Researcher: The target is a DUF6598 domain-containing protein from Oryza, possibly just one domain of it.

Target sequence: MSLRHGHSIKAVEATIEIKITEGSSDFGARFAARMGGIADEVVLIDSGDRPVPVDGDGVVQISRRVVVVDKDGVLKLNARAWRGNSDGVDVAGEDDAEFTAQSARTSGAILDVGFAKLSVTVFWSLIPFV

Starting binder sequence: MSLVFQVVAARQAFMSVRREFRRIAQEDPRYADLTEEMEKLKDEVNAGFMYMVDNARKMSDEEKQEIIARIRELREKGKKVLAELKRRRAAQQQ

Modeller: Every structure and binding outcome here comes from prediction, and none has been measured.

Researcher: The first trial puts R22V into the binder. Is that expected to enhance or reduce affinity?

Modeller: It is expected to reduce it sharply. R22, on the binder's first helix, forms a salt bridge with the target's D95. Valine is short and uncharged, so it cannot replace that pairing, and the variant has no reliable bound pose. The starting design remains the template for further substitutions.

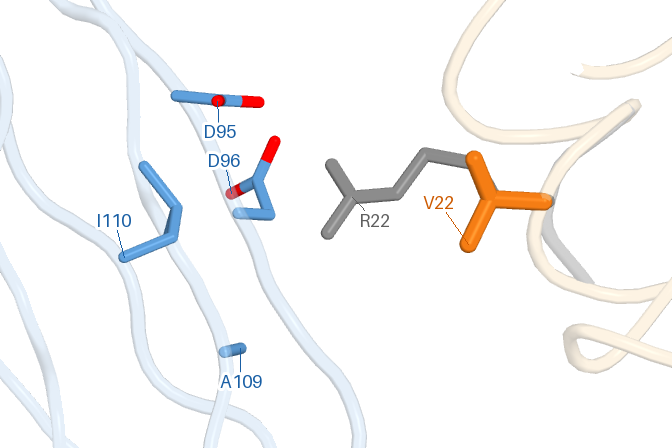
R22V laid onto the earlier pose near target D95, D96, A109 and I110, with the old side chain gray, the new one orange and target residues blue. Throughout, dashed lines are the polar contacts of just the one model drawn; the text counts only contacts that most of the models share.

Researcher: Is F49N, on the second helix, harmful or helpful?

Modeller: Very harmful, the prediction suggests. F49 rests against the target's G114. Glycine leaves the backbone exposed for a flat ring to cover, which a small polar asparagine probably does poorly. No convincing complex emerges, and F49 stays.

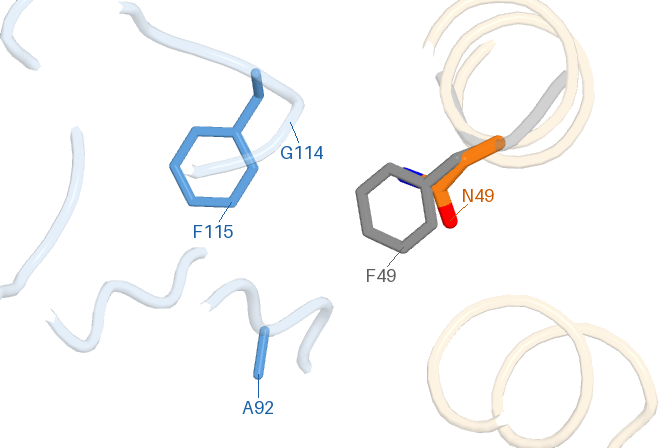
F49N near target A92, G114 and F115.

Researcher: True or false: Q12E+R57P would boost affinity for the target.

Modeller: False; predicted affinity goes down. Binder Q12 lies against target E94 and hydrogen-bonds to its backbone. Glutamate gains a salt bridge with target R80, but loses that bond and puts negative charge beside E94. At binder position 57, proline touches the target's S86 and D87 without the earlier backbone hydrogen bonds. Either substitution could be responsible, and neither is kept.

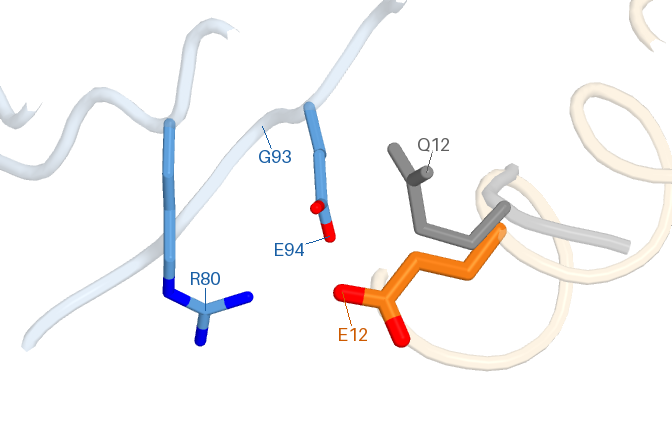
Q12E near target R80, G93 and E94.

Researcher: Should V8I+M52L raise or lower affinity?

Modeller: It is expected to raise it, and this variant becomes the template. On the first helix, isoleucine makes the same hydrophobic contact with target V91 that valine did. Position 52, on the second, has no lasting target contact with either side chain. This trial alone cannot tell which substitution matters.

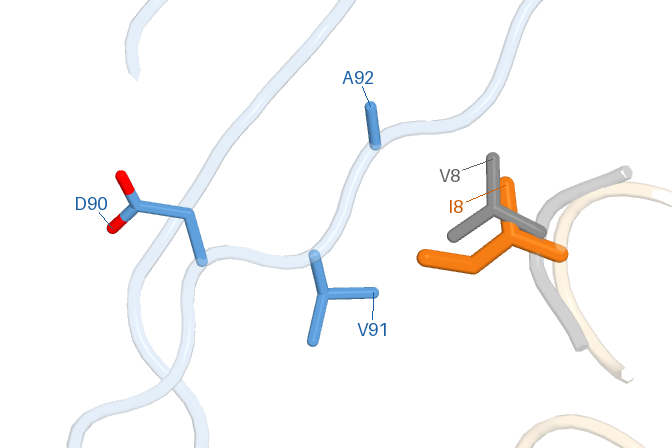
V8I near target D90, V91 and A92.

Researcher: Does R72E help or harm?

Modeller: It helps, by the prediction, and joins the template. Position 72 is on the binder's third helix, where neither arginine nor glutamate engages the target. Reversing the charge might suit the binder's own helices, but the contacts offer no explanation.

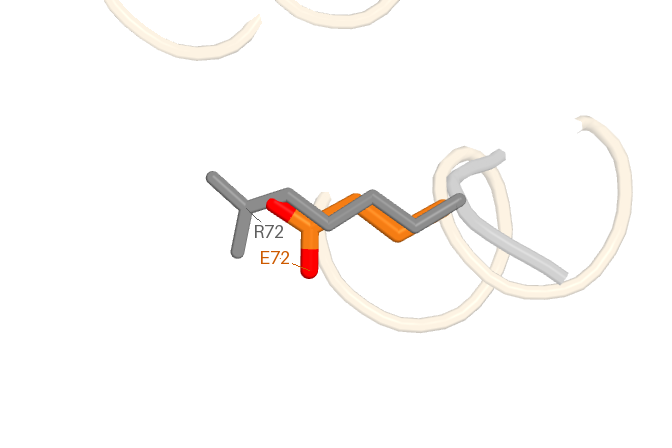
R72E, with no target residue close enough to draw.

Researcher: True or false: reverting with L52M would strengthen binding.

Modeller: False; computed affinity falls, so L52 stays. Neither residue makes steady contact with the target, but this isolates leucine as a contributor to the earlier gain. It may support the binder's fold better than the more flexible methionine.

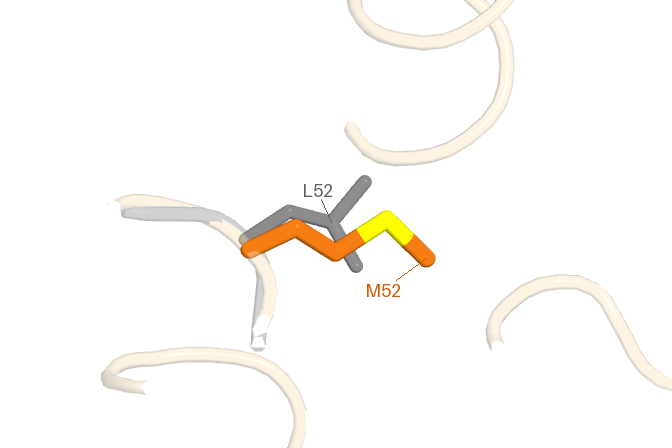
L52M, with no target residue within drawing range.

Researcher: Is M15R likely to enhance or reduce affinity?

Modeller: A large reduction is expected, and the template keeps M15. That methionine, on the first helix, lies against target D95. Arginine might seem a natural partner for an aspartate, yet the variant finds no dependable pose. Binder R18 and R22 already pair with D95, so more positive charge may crowd the site.

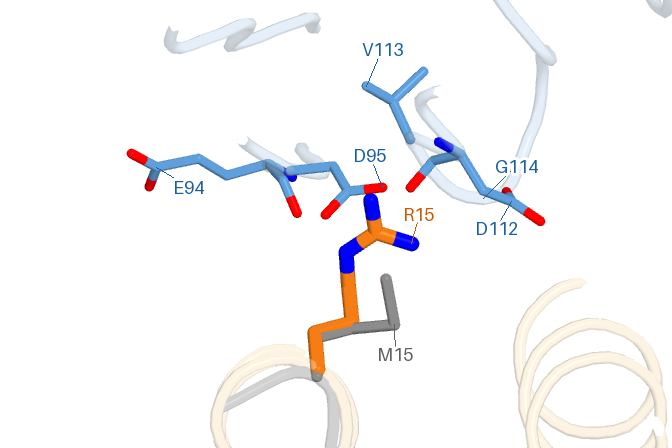
M15R laid onto the earlier pose near target E94, D95, D112, V113 and G114.

Researcher: Is V53Y+A56V, on the second helix, harmful or helpful?

Modeller: Markedly harmful in the model, so both are dropped. Binder V53 sits against target V91, with a backbone hydrogen bond to N85. Tyrosine keeps these and adds a hydrogen bond to target R83, but binder D54 loses its salt bridge to that arginine. Position 56 only grazes target N85 and D87, before and after. The ring may displace a better partner, though the valine could share the blame.

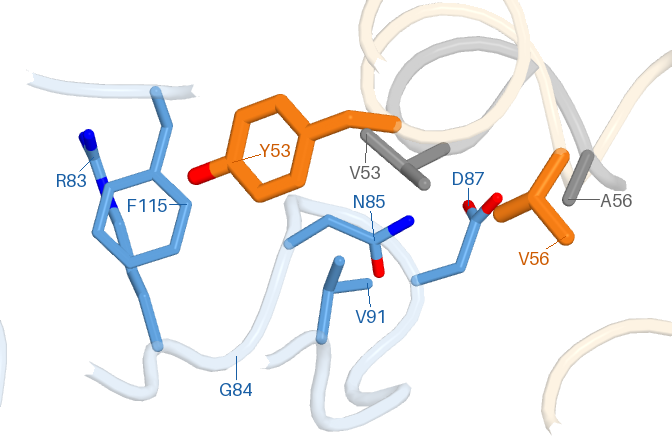
V53Y and A56V near target R83, G84, N85, D87, V91 and F115.

Researcher: True or false: going back with I8V would improve affinity.

Modeller: False; predicted affinity stays about level, and the template keeps I8. Both side chains meet target V91. Elsewhere, binder V53 gains contact with target N85 and binder D54 a backbone hydrogen bond to S86, without clear benefit. The gain from V8I+M52L therefore seems to come mainly from the leucine.

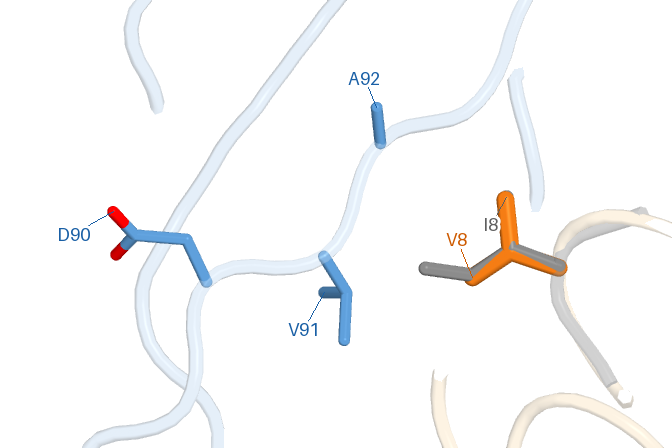
I8V near target D90, V91 and A92.

Researcher: Which way is V4I+I8L expected to move affinity?

Modeller: Downward, so neither is adopted. Binder position 4 goes from brushing target V89 and V91 to brushing N85 and V91. L8 still meets V91 and also reaches target A92. The extra contact does not account for the decline, and the two substitutions cannot be separated.

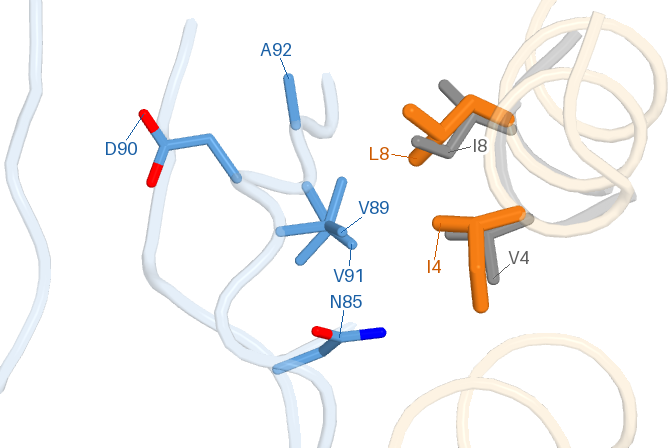
I8L and V4I near target N85, V89, D90, V91 and A92.

Researcher: Would N55H be helpful or harmful?

Modeller: Strongly harmful, according to the prediction, and N55 stays. Neither side chain holds a contact with the target, so the cause is unclear. Histidine might disturb this stretch of the second helix, whose neighbouring residues do bind.

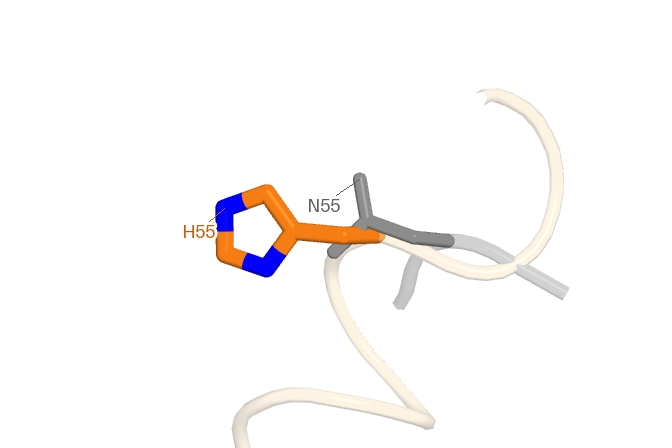
N55H, with no target residue near enough to show.

Researcher: True or false: E39A+A47K would boost affinity.

Modeller: False; modelled affinity drops, and the template is unchanged. Both positions are on the second helix, without steady target contacts before or after. Binder R22 gains a hydrogen bond to the backbone of target D96, while binder K42 stops packing against target D112. Any effect appears to be indirect.

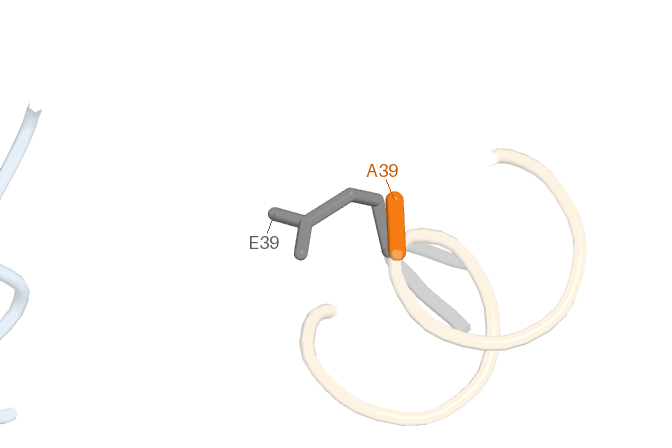
E39A, with no target residue close enough to draw.

Researcher: Is R19S+E76A expected to enhance or reduce affinity?

Modeller: It is expected to enhance it, and both enter the template. Binder R19 lies against target D96 and forms a salt bridge with it, whereas serine only skims D95 and D96. However, binder R23 now reaches target E98. Position 76, on the third helix, has no steady contact either way. A smaller residue at 19 may let neighbouring arginines settle better, but E76A could also contribute.

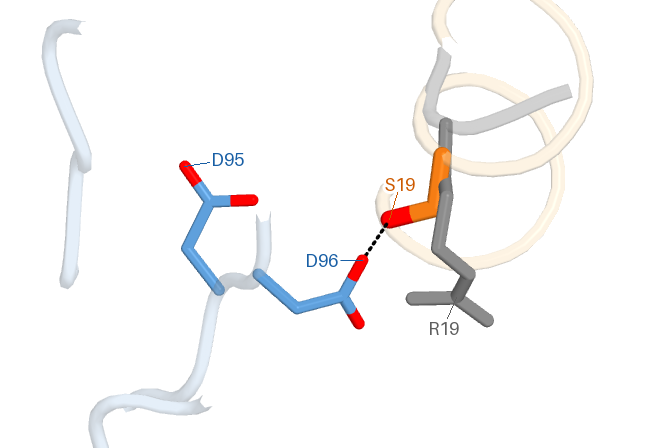
R19S near target D95 and D96.

Researcher: Does N46F+D54P harm or help?

Modeller: It is predicted to do severe harm, with no trustworthy pose, so neither is retained. On the second helix, N46 hydrogen-bonds to target D112 and D54 pairs with target R83. Phenylalanine cannot supply that hydrogen bond, while proline removes the charge and tends to break helices. Either might be enough.

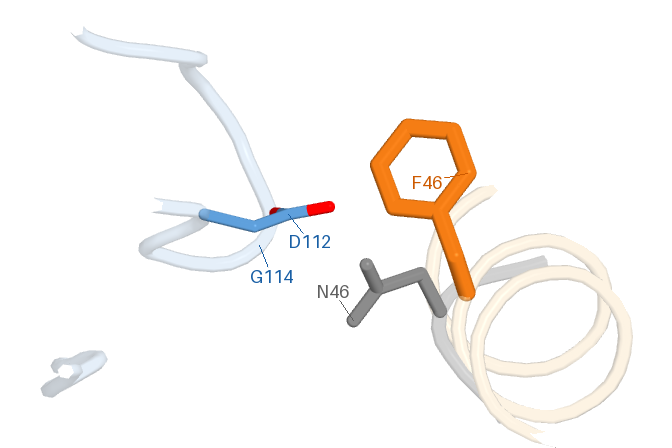
N46F laid onto the earlier pose near target D112 and G114.

Researcher: True or false: I8M+R23N would tighten binding.

Modeller: False; computed affinity is about the same, so the template stands. Methionine keeps the contact with target V91 and adds A92, and asparagine touches target E98 as arginine did. Binder R11 also gains a hydrogen bond to the backbone of target E94. Both positions look tolerant, unless their effects cancel.

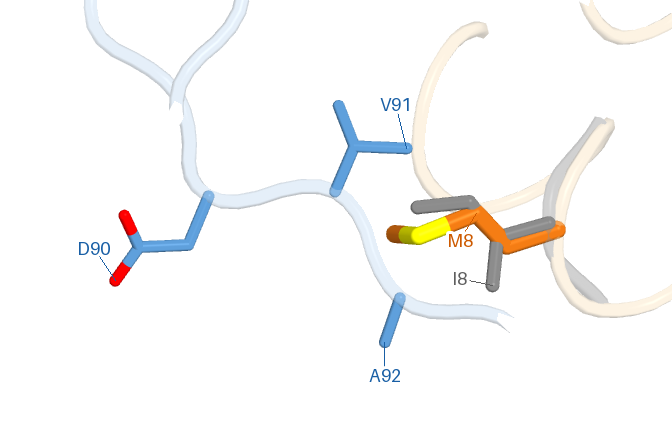
I8M near target D90, V91 and A92.

Researcher: Should K42A+A56L raise or lower affinity?

Modeller: It is expected to lower it greatly, and both are discarded. Binder K42 lies against target D112 in a salt bridge, and alanine loses that contact. Unfavorable pairings go too, binder K42 near target K117 and binder D43 near D112, but evidently this does not compensate. L56 only grazes target N85 and V91, and binder D54 loses its bridge to R83. The lost bridges are a plausible cause, though neither substitution is isolated.

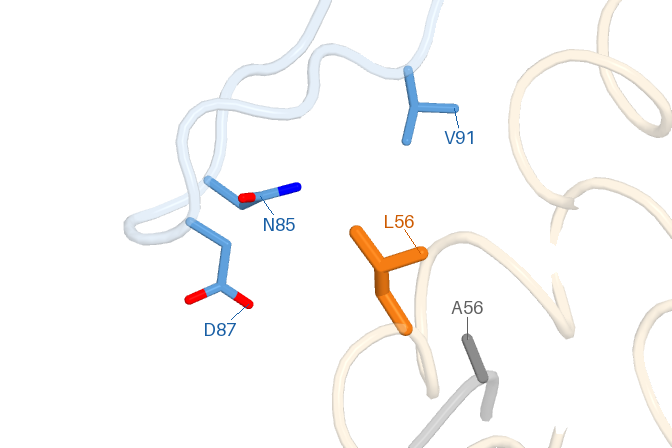
A56L near target N85, D87 and V91.

Researcher: Is S19R+A91E harmful or helpful?

Modeller: Harmful, the model indicates, so S19 and A91 remain in the template. R19 recovers its salt bridge with target D96, but binder R22 loses its bridge to D95 and binder R23 its contact with E98. That fits the idea of competing arginines. Still, binder position 91 changes too, on the third helix and without steady target contact, so the inference is tentative.

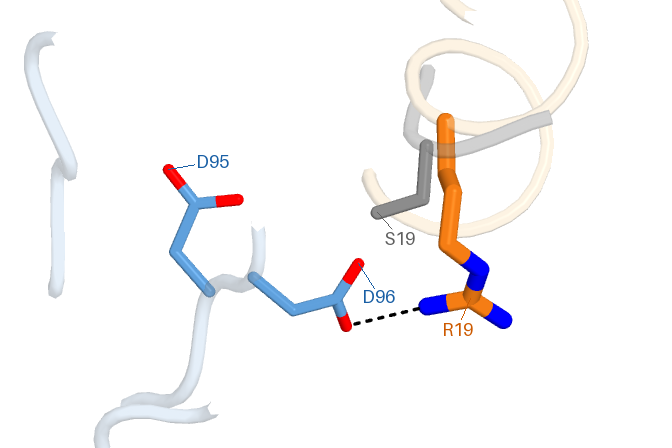
S19R near target D95 and D96.

Researcher: True or false: R11M+R57V would increase affinity.

Modeller: False; predicted affinity falls steeply, and no reliable pose remains. Binder R11 holds target D112 through a salt bridge and a backbone hydrogen bond, and lies against V113. Binder R57 touches target S86 and pairs with D87. Hydrophobic replacements cannot reproduce those polar interactions, though each one's share of the loss is unknown. Both arginines stay.

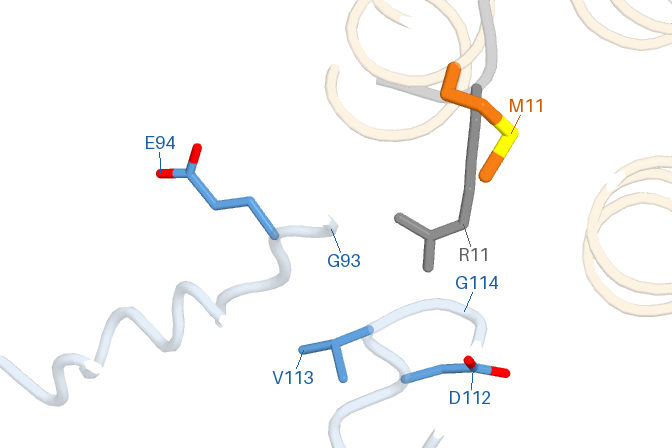
R11M laid onto the earlier pose near target G93, E94, D112, V113 and G114.

Researcher: Which design comes out best overall?

Modeller: The template carrying V8I+R19S+M52L+R72E+E76A. It is predicted to bind far better than the starting design, with a confidently modelled interface.

Final sequence: MSLVFQVIAARQAFMSVRSEFRRIAQEDPRYADLTEEMEKLKDEVNAGFMYLVDNARKMSDEEKQEIIARIEELRAKGKKVLAELKRRRAAQQQ

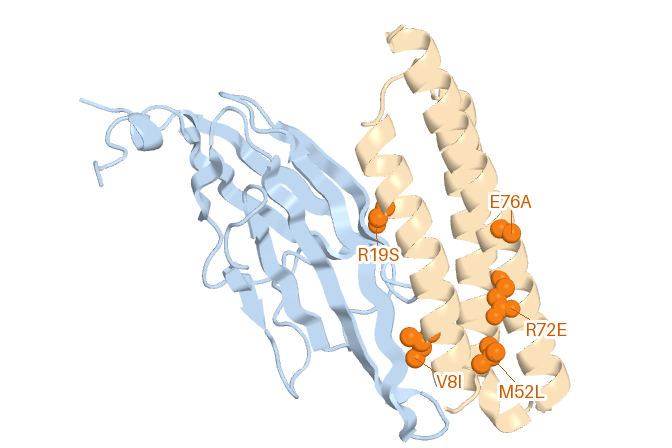
The whole final complex, with the target pale blue, the binder pale orange and side chains that differ from the start as orange spheres.

Researcher: What does this target want from a binder?

Modeller: The predictions favor positive side chains placed against its acidic residues: binder R18 and R22 at target D95, R11 and K42 at D112, and R57 at D87. Binder D54 supplies the opposite charge for target R83, while Q12 and N46 offer neutral hydrogen bonds to the E94 backbone and D112. Of these, only R22 is tested alone.

They also favor hydrophobic cover, with the binder's aromatic F49 and its M50 over the target's G114 loop, M15 against D95, and V53 and a modest aliphatic residue at 8 against V91. Away from the interface, the binder is predicted to do best with L52, N55 and E72.

The predictions argue against extra arginine at binder position 15 and probably 19. Less certainly, they disfavor bulk at 53 and 56 and proline in the second helix. Above all, they discourage adding a contact at the expense of the salt bridges to target D95, D112 or R83.